Scientist: How does a small helical binder cover a surface where exposed hydrophobic side chains lie among charged ones and loop backbone? The target is a lysozyme inhibitor LprI-like N-terminal domain-containing protein from Rhodobacterales.

Target sequence: MKRLLAAMLCAFCVPSAVFSDPATECGGSSQVEIGACVAETLERVDLTVDIYLGFAMRAAEALDEITGRSSAVPALDAGQAAWSAYRDAHCDYVGATFGGGSGTAIGVDSCKIKLGRDRAEDLMRYAQ

Starting 64-residue minibinder: MSEKIEEIRKDFLKNEEKLVKELKEDNKKSGGDPKLSHKVAKKHVKKLRELFSKFDYQMRKESQ

The predicted pose of the binder on its target:
Amino acid sequence: MKRLLAAMLCAFCVPSAVFSDPATECGGSSQVEIGACVAETLERVDLTVDIYLGFAMRAAEALDEITGRSSAVPALDAGQAAWSAYRDAHCDYVGATFGGGSGTAIGVDSCKIKLGRDRAEDLMRYAQ
Amino acid sequence: MSEKIEEIRKDFLKNEEKLVKELKEDNKKSGGDPKLSHKVAKKHVKKLRELFSKFDYQMRKESQ
């Protein structure tokens, strides 16, 4: 709790970068090794998002059955599709900010990991 | 790059991979039951948050 408050204040002063950067989580002596590690991390993040979506979808199906409405399932489907398209487009922009430089692939994958982790947490709120 | 930092990273990656494997297995065992699915998700989220908190603490400690 106290650390969470400090993290919010740290937008200006205390780096949260150690934990918020997927490249920091990956070890290795070269960009090739770091790149492979972030790509593998993204695979696990994507799997987690898919599984969490499944949990949220079951909750949405149960809700629509109870209410007799066809609303929660199609809204969750549409929201996930929109999120996926947003992530791809935004992380393509992040990649473009490298101007063709080295580290572009790591930057794109790190962007996708960050947004994927955020999405997984959001999906968990719906599965409860 | 310090040996300690590299060990912290290796431990994080190993445990993060293990948690995702457990999630896959627990999801399969739930068989689509909403109550079991909720329990699986809650357990995995809790373990994942604990793993990230530990990694953050260890890395901050080493970066001083």

Colleague: It has to bury the greasy parts while finding partners for the polar groups it covers, here using two helices. Each effect I describe rests on how a computer model rates the interface, so structures and outcomes alike are computed, not measured.

Scientist: With the starting design as the current lead, what does H44D in the binder's second helix do?

Colleague: Predicted affinity is lower. H44 hydrogen-bonds to target Y52, whereas the shorter aspartate hardly reaches it. Losing that bond is the likely cost.

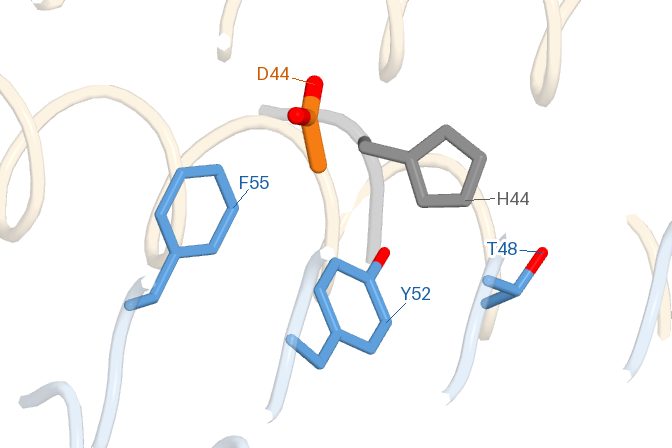
H44D beside target T48, Y52 and F55, with the old side chain gray, the new one orange and target residues blue. Only one of the repeated predictions is pictured each time, with dashes for its possible hydrogen bonds; a bond that most other predictions lack is treated as absent in the text.

Scientist: And L23Y, H38N and M59V together?

Colleague: That mutant is a far poorer predicted binder, with no reliable placement. In the current lead, L23 sits against target T48, I51, Y52 and F55, H38 bonds to the backbone of target A127, and M59 grazes target T24. Tyrosine may crowd the leucine's hydrophobic patch, but the mutations aren't separated.

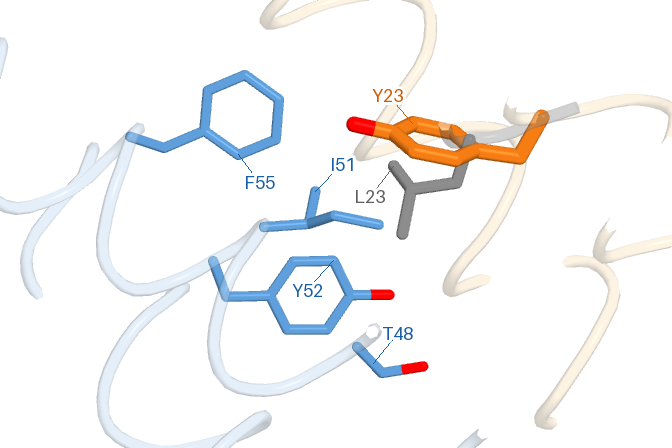
L23Y with target T48, I51, Y52 and F55.

Scientist: What about R9I, K24Y and F55Q?

Colleague: The modelled interaction gets much weaker, and the pose becomes uncertain. Binder R9 normally hydrogen-bonds to the backbone of target T24, which an isoleucine side chain cannot do. Binder K24 rests on target L47 and binder F55 on target E25, so any of these changes could contribute.

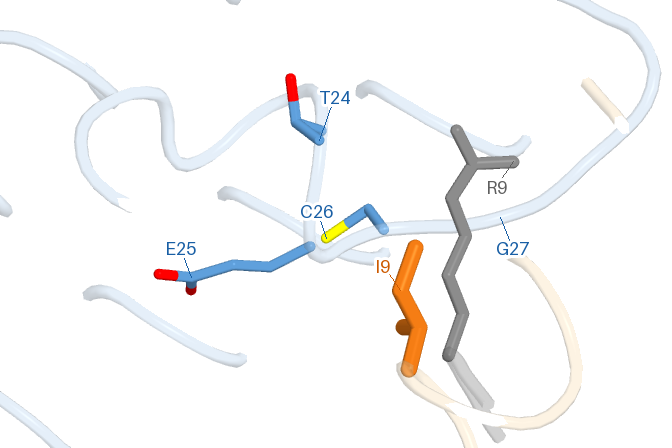
R9I, laid onto the earlier design's pose, with target T24, E25, C26 and G27.

Scientist: Does V20A in the first helix matter?

Colleague: Predicted affinity is about the same. Alanine lies against target R44 just as valine does, suggesting that a small side chain suffices. The current lead keeps valine.

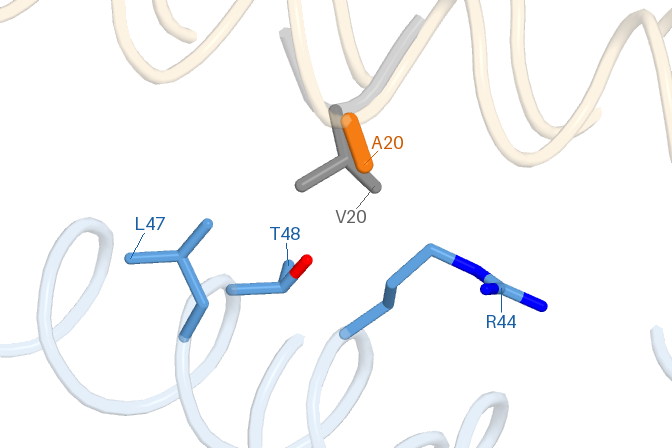
V20A with target R44, L47 and T48.

Scientist: How do R9Q, L23F and K24R fare?

Colleague: They are predicted to impair binding severely, leaving no trustworthy pose. Glutamine removes the charge and some reach from binder position 9, while phenylalanine puts a rigid ring where leucine fits among target T48, I51, Y52 and F55. The change beside target L47 is conservative, though it can't be cleared.

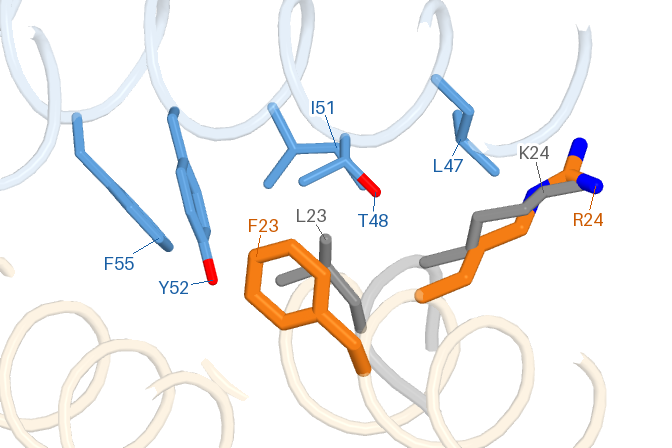
L23F and K24R with target L47, T48, I51, Y52 and F55.

Scientist: What comes of E6R, D56W and M59F?

Colleague: The predicted effect is neutral. Binder position 6 goes from marginal contact to nothing stable. Unlike D56, W56 engages the target, covering F19, D21 and T24 and bonding to the F19 backbone, while binder F59 settles on target T24. These additions bring no net gain, so the current lead stays.

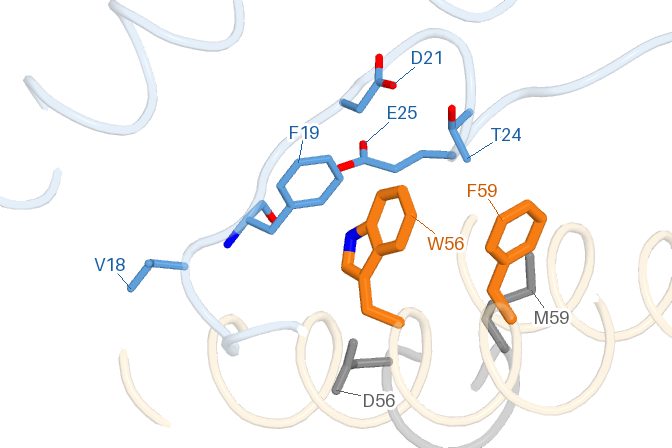
D56W and M59F with target V18, F19, D21, T24 and E25.

Scientist: And R9Y alone?

Colleague: Predicted affinity is much lower. Tyrosine still lies against target E25 and G27, but the hydrogen bond to the T24 backbone is gone. That bond, and perhaps arginine's charge near an acidic residue, seems to be what counts.

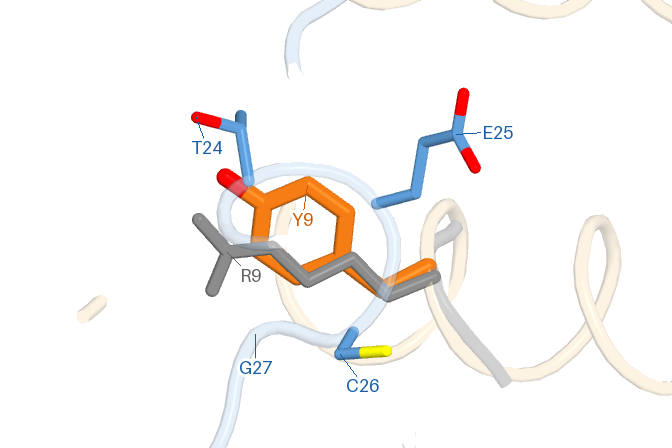
R9Y with target T24, E25, C26 and G27.

Scientist: What happens with F52D, F55H and D56G in the second helix?

Colleague: The predicted effect is strongly negative, and no dependable pose emerges. The binder gives up the F52 ring against target F19 and R117 and the F55 ring against target E25. Polar replacements probably cover that surface poorly, and glycine may loosen the helix.

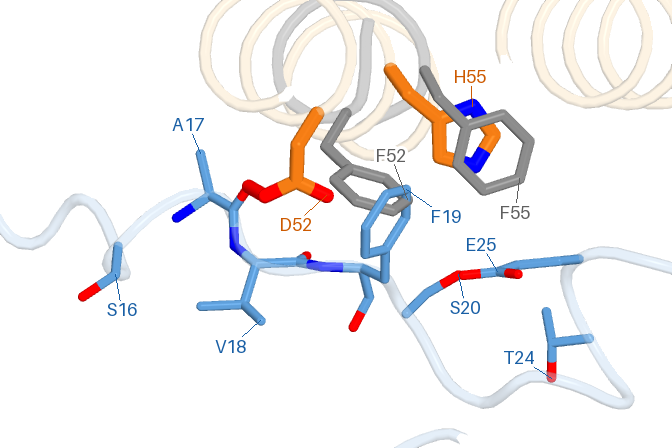
F52D and F55H with target S16, A17, V18, F19, S20, T24 and E25.

Scientist: What does D56Y do by itself?

Colleague: The modelled interaction is essentially unchanged. Where aspartate has no lasting partner, tyrosine rests on target F19 and hydrogen-bonds to E25 and the D21 backbone. Binder R9 meanwhile stops packing on target E25, possibly offsetting this. The mutation isn't kept.

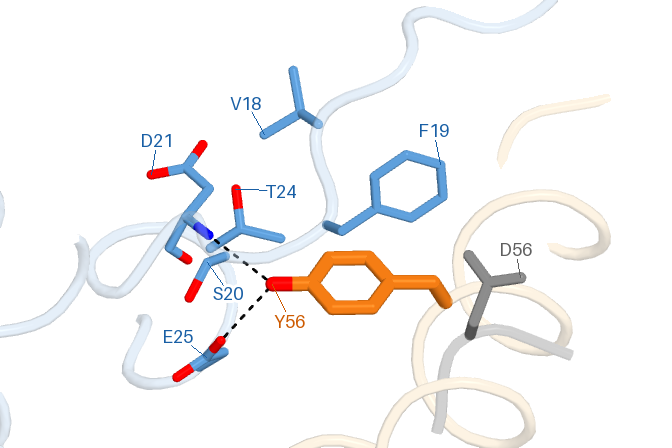
D56Y with target V18, F19, S20, D21, T24 and E25.

Scientist: How about K24T, S37G and A41N?

Colleague: This is a much poorer predicted binder, and its position on the target is unresolved. In the current lead, K24 touches target L47, S37 touches target F55, and A41 meets target F55 and M124. Asparagine may be too polar for that spot, and glycine may destabilize the helix, but neither is isolated.

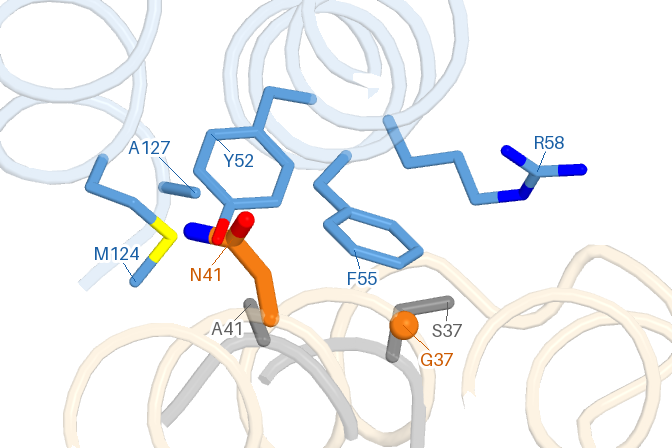
A41N and S37G, laid onto the earlier design's pose, with target Y52, F55, R58, M124 and A127.

Scientist: And R9F?

Colleague: It is predicted to impair binding sharply. The ring contacts target T24 and G27 but cannot donate the hydrogen bond to the backbone. As with tyrosine, packing apparently can't replace arginine's polar end.

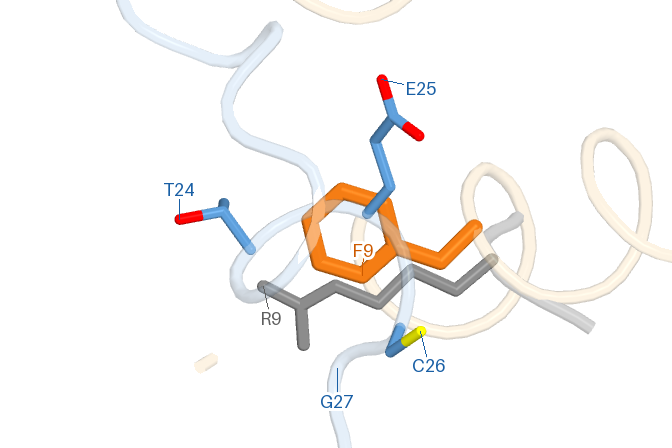
R9F with target T24, E25, C26 and G27.

Scientist: What about E17Q in the first helix?

Colleague: Predicted affinity holds steady. Glutamine leans on target R44 as glutamate does, although binder R9 loses its packing on target E25. The negative charge at binder position 17 looks dispensable, and the current lead stands.

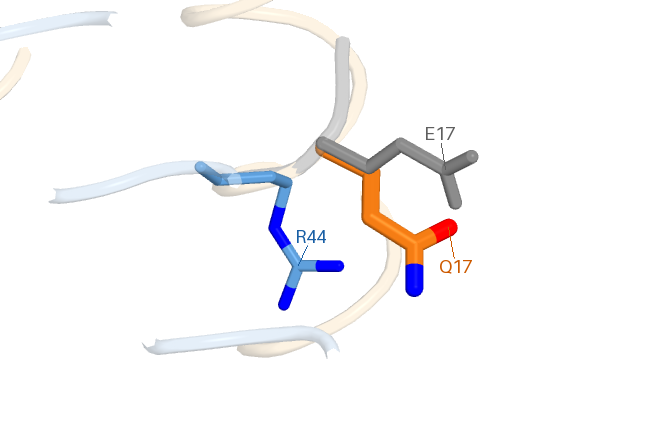
E17Q with target R44.

Scientist: And its neighbour, E16D?

Colleague: The predicted effect is positive, making this the current lead. Aspartate keeps the salt bridge to target R44 without glutamate's packing against it. Binder E17 now also pairs with R44, though it comes close to the like charge of target E40. The shorter acid may allow a better arrangement around the arginine.

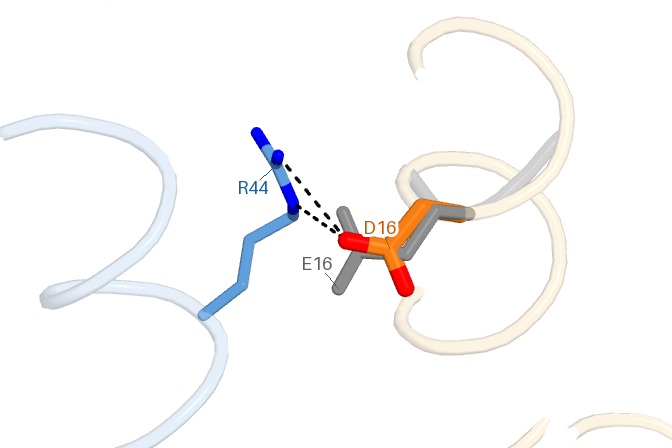
E16D with target R44.

Scientist: On that background, what do E6A, E17K and R49N do?

Colleague: Predicted affinity is higher, and all three enter the current lead. The contacts don't explain it well. K17 still lies on target R44, but trades a salt bridge for like-charge proximity. N49 gives up arginine's salt bridge to target E121 and packing on target A17, and A6 has no stable contact. Relief of the repulsion between binder E17 and target E40 might help.

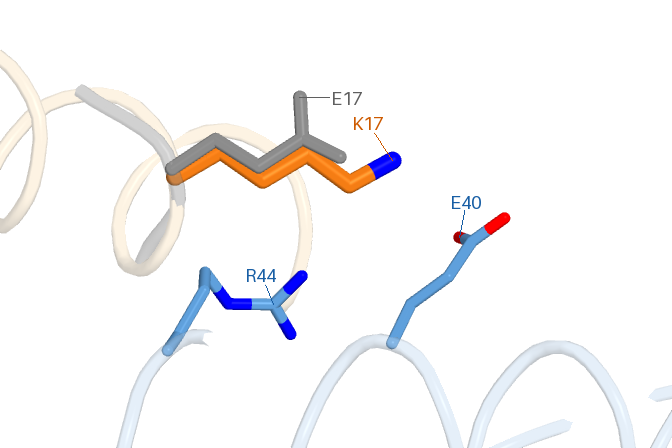
E17K with target E40 and R44.

Scientist: What about N27S, H38Q and F52H?

Colleague: The modelled interaction stays about level, so none is kept. S27 retains contact with target F55 but loses I51 and a hydrogen bond to R58, as binder S37 also loses its bond to R58. Q38 touches target Q128 as histidine does. H52 only brushes target E25 and R117, where phenylalanine packs on R117. These losses appear tolerable together.

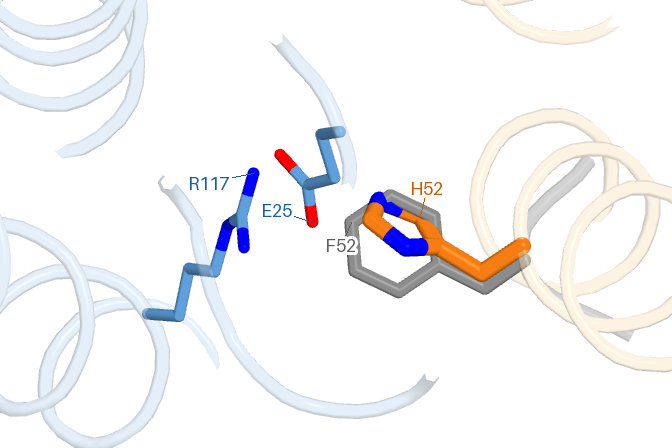
F52H with target E25 and R117.

Scientist: And D26N, H38F and F52Q?

Colleague: That mutant is a poorer predicted binder. Binder position 26 has no steady partner either way. F38 extends from target Q128 onto M124 and A127, and the backbone of binder V45 gains a bond to target Y52. However, Q52 scarcely meets target R117, and binder V20 leaves target L47. Losing the ring at binder position 52 is one possible cause.

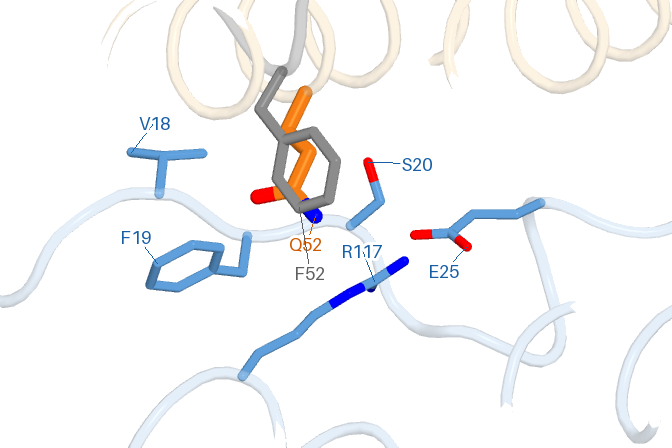
F52Q with target V18, F19, S20, E25 and R117.

Scientist: How do F12W, K42L and D56E turn out?

Colleague: The modelled interaction gets weaker. W12 rests on target E25 like the phenylalanine it replaces, while binder positions 42 and 56 remain peripheral, near target M124 and V18 respectively. The contacts offer no clear reason.

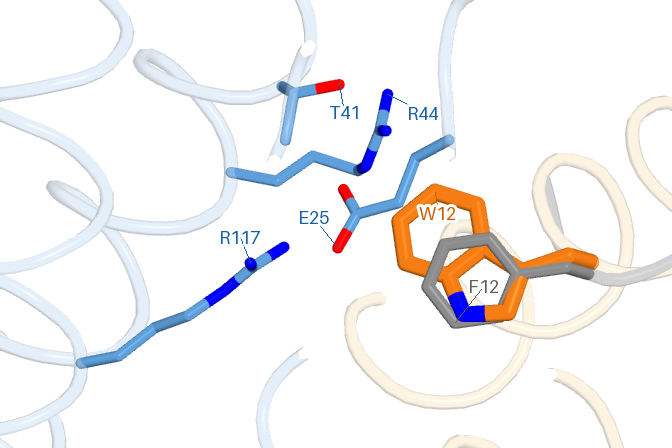
F12W with target E25, T41, R44 and R117.

Scientist: What do S37D, V40A and A41L do in the second helix?

Colleague: They are predicted to improve binding, and become part of the current lead. D37 stays against target F55 and turns serine's hydrogen bond with target R58 into a salt bridge. L41 keeps alanine's contacts with target F55 and M124 and adds Y52 and A127. A40 largely withdraws from target F55, perhaps making room. Charge pairing and fuller hydrophobic coverage are both plausible, but their shares are unknown.

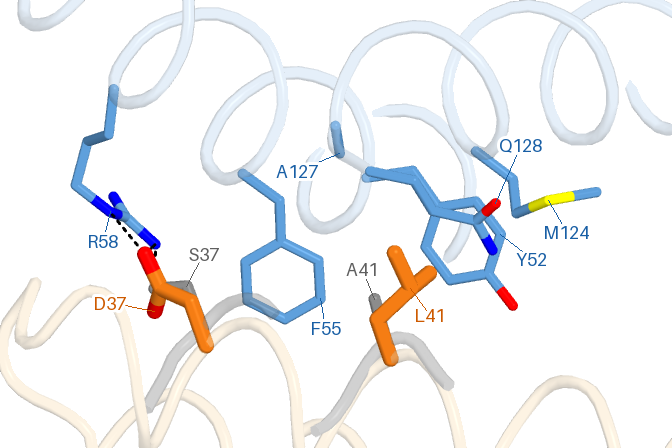
A41L and S37D with target Y52, F55, R58, M124, A127 and Q128.

Scientist: And N27L, N49A and F52M?

Colleague: Predicted affinity is far lower. L27 shifts from target I51 to F55 and cannot keep asparagine's bond to R58. M52 holds target R117 but loses F19, and A49 loses a faint contact with the target's loop. Binder L23 also comes away from target T48, Y52 and F55. That disturbance probably outweighs new contacts from binder R9 to target C26 and binder H38 to target Q128.

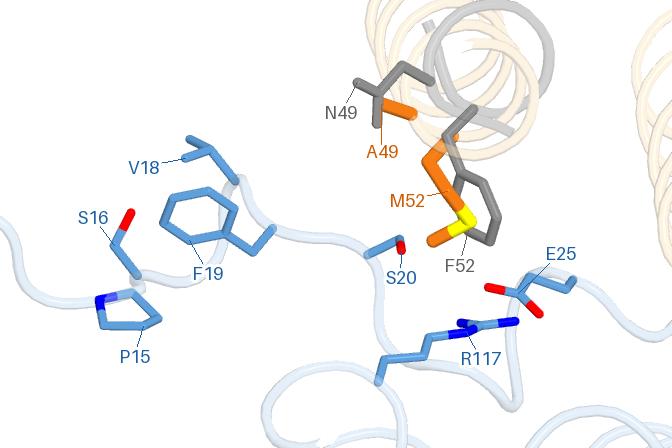
F52M and N49A with target P15, S16, V18, F19, S20, E25 and R117.

Scientist: Which design comes out best overall?

Colleague: The one carrying E6A, E16D, E17K, S37D, V40A, A41L and R49N. It is a far better predicted binder than the start, with a confidently modelled interface.

Its sequence: MSEKIAEIRKDFLKNDKKLVKELKEDNKKSGGDPKLDHKALKKHVKKLNELFSKFDYQMRKESQ

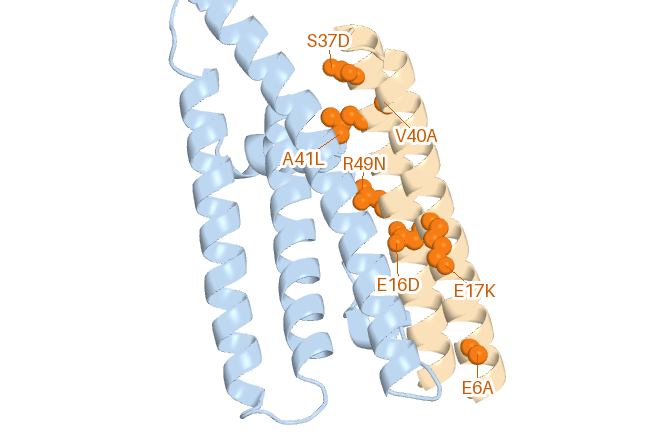
The whole final complex, with the target pale blue, the binder pale orange and side chains that differ from the start as orange spheres.

Scientist: So what does this target want from a binder?

Colleague: The predictions favor aliphatic side chains, binder L23, L41 and V45, over the patch formed by target T48, I51, Y52, F55 and M124. Around it they favor well-placed polar partners: binder R9 for the target's T24 backbone, H44 for its Y52, D16 for its R44, and D37 with N27 for its R58. Binder F52 covers target F19 and R117, though histidine is tolerated in one combination, and binder F12 and F55 rest on target E25.

The clearest things to avoid are aromatic replacements for binder R9 and aspartate in place of H44. Rings at binder position 23, asparagine at 41 and non-aromatic residues at 52 look unfavorable too, but only on evidence from combined mutations. Binder position 20 can be small, and extra contacts from an aromatic at 56 bring no predicted gain.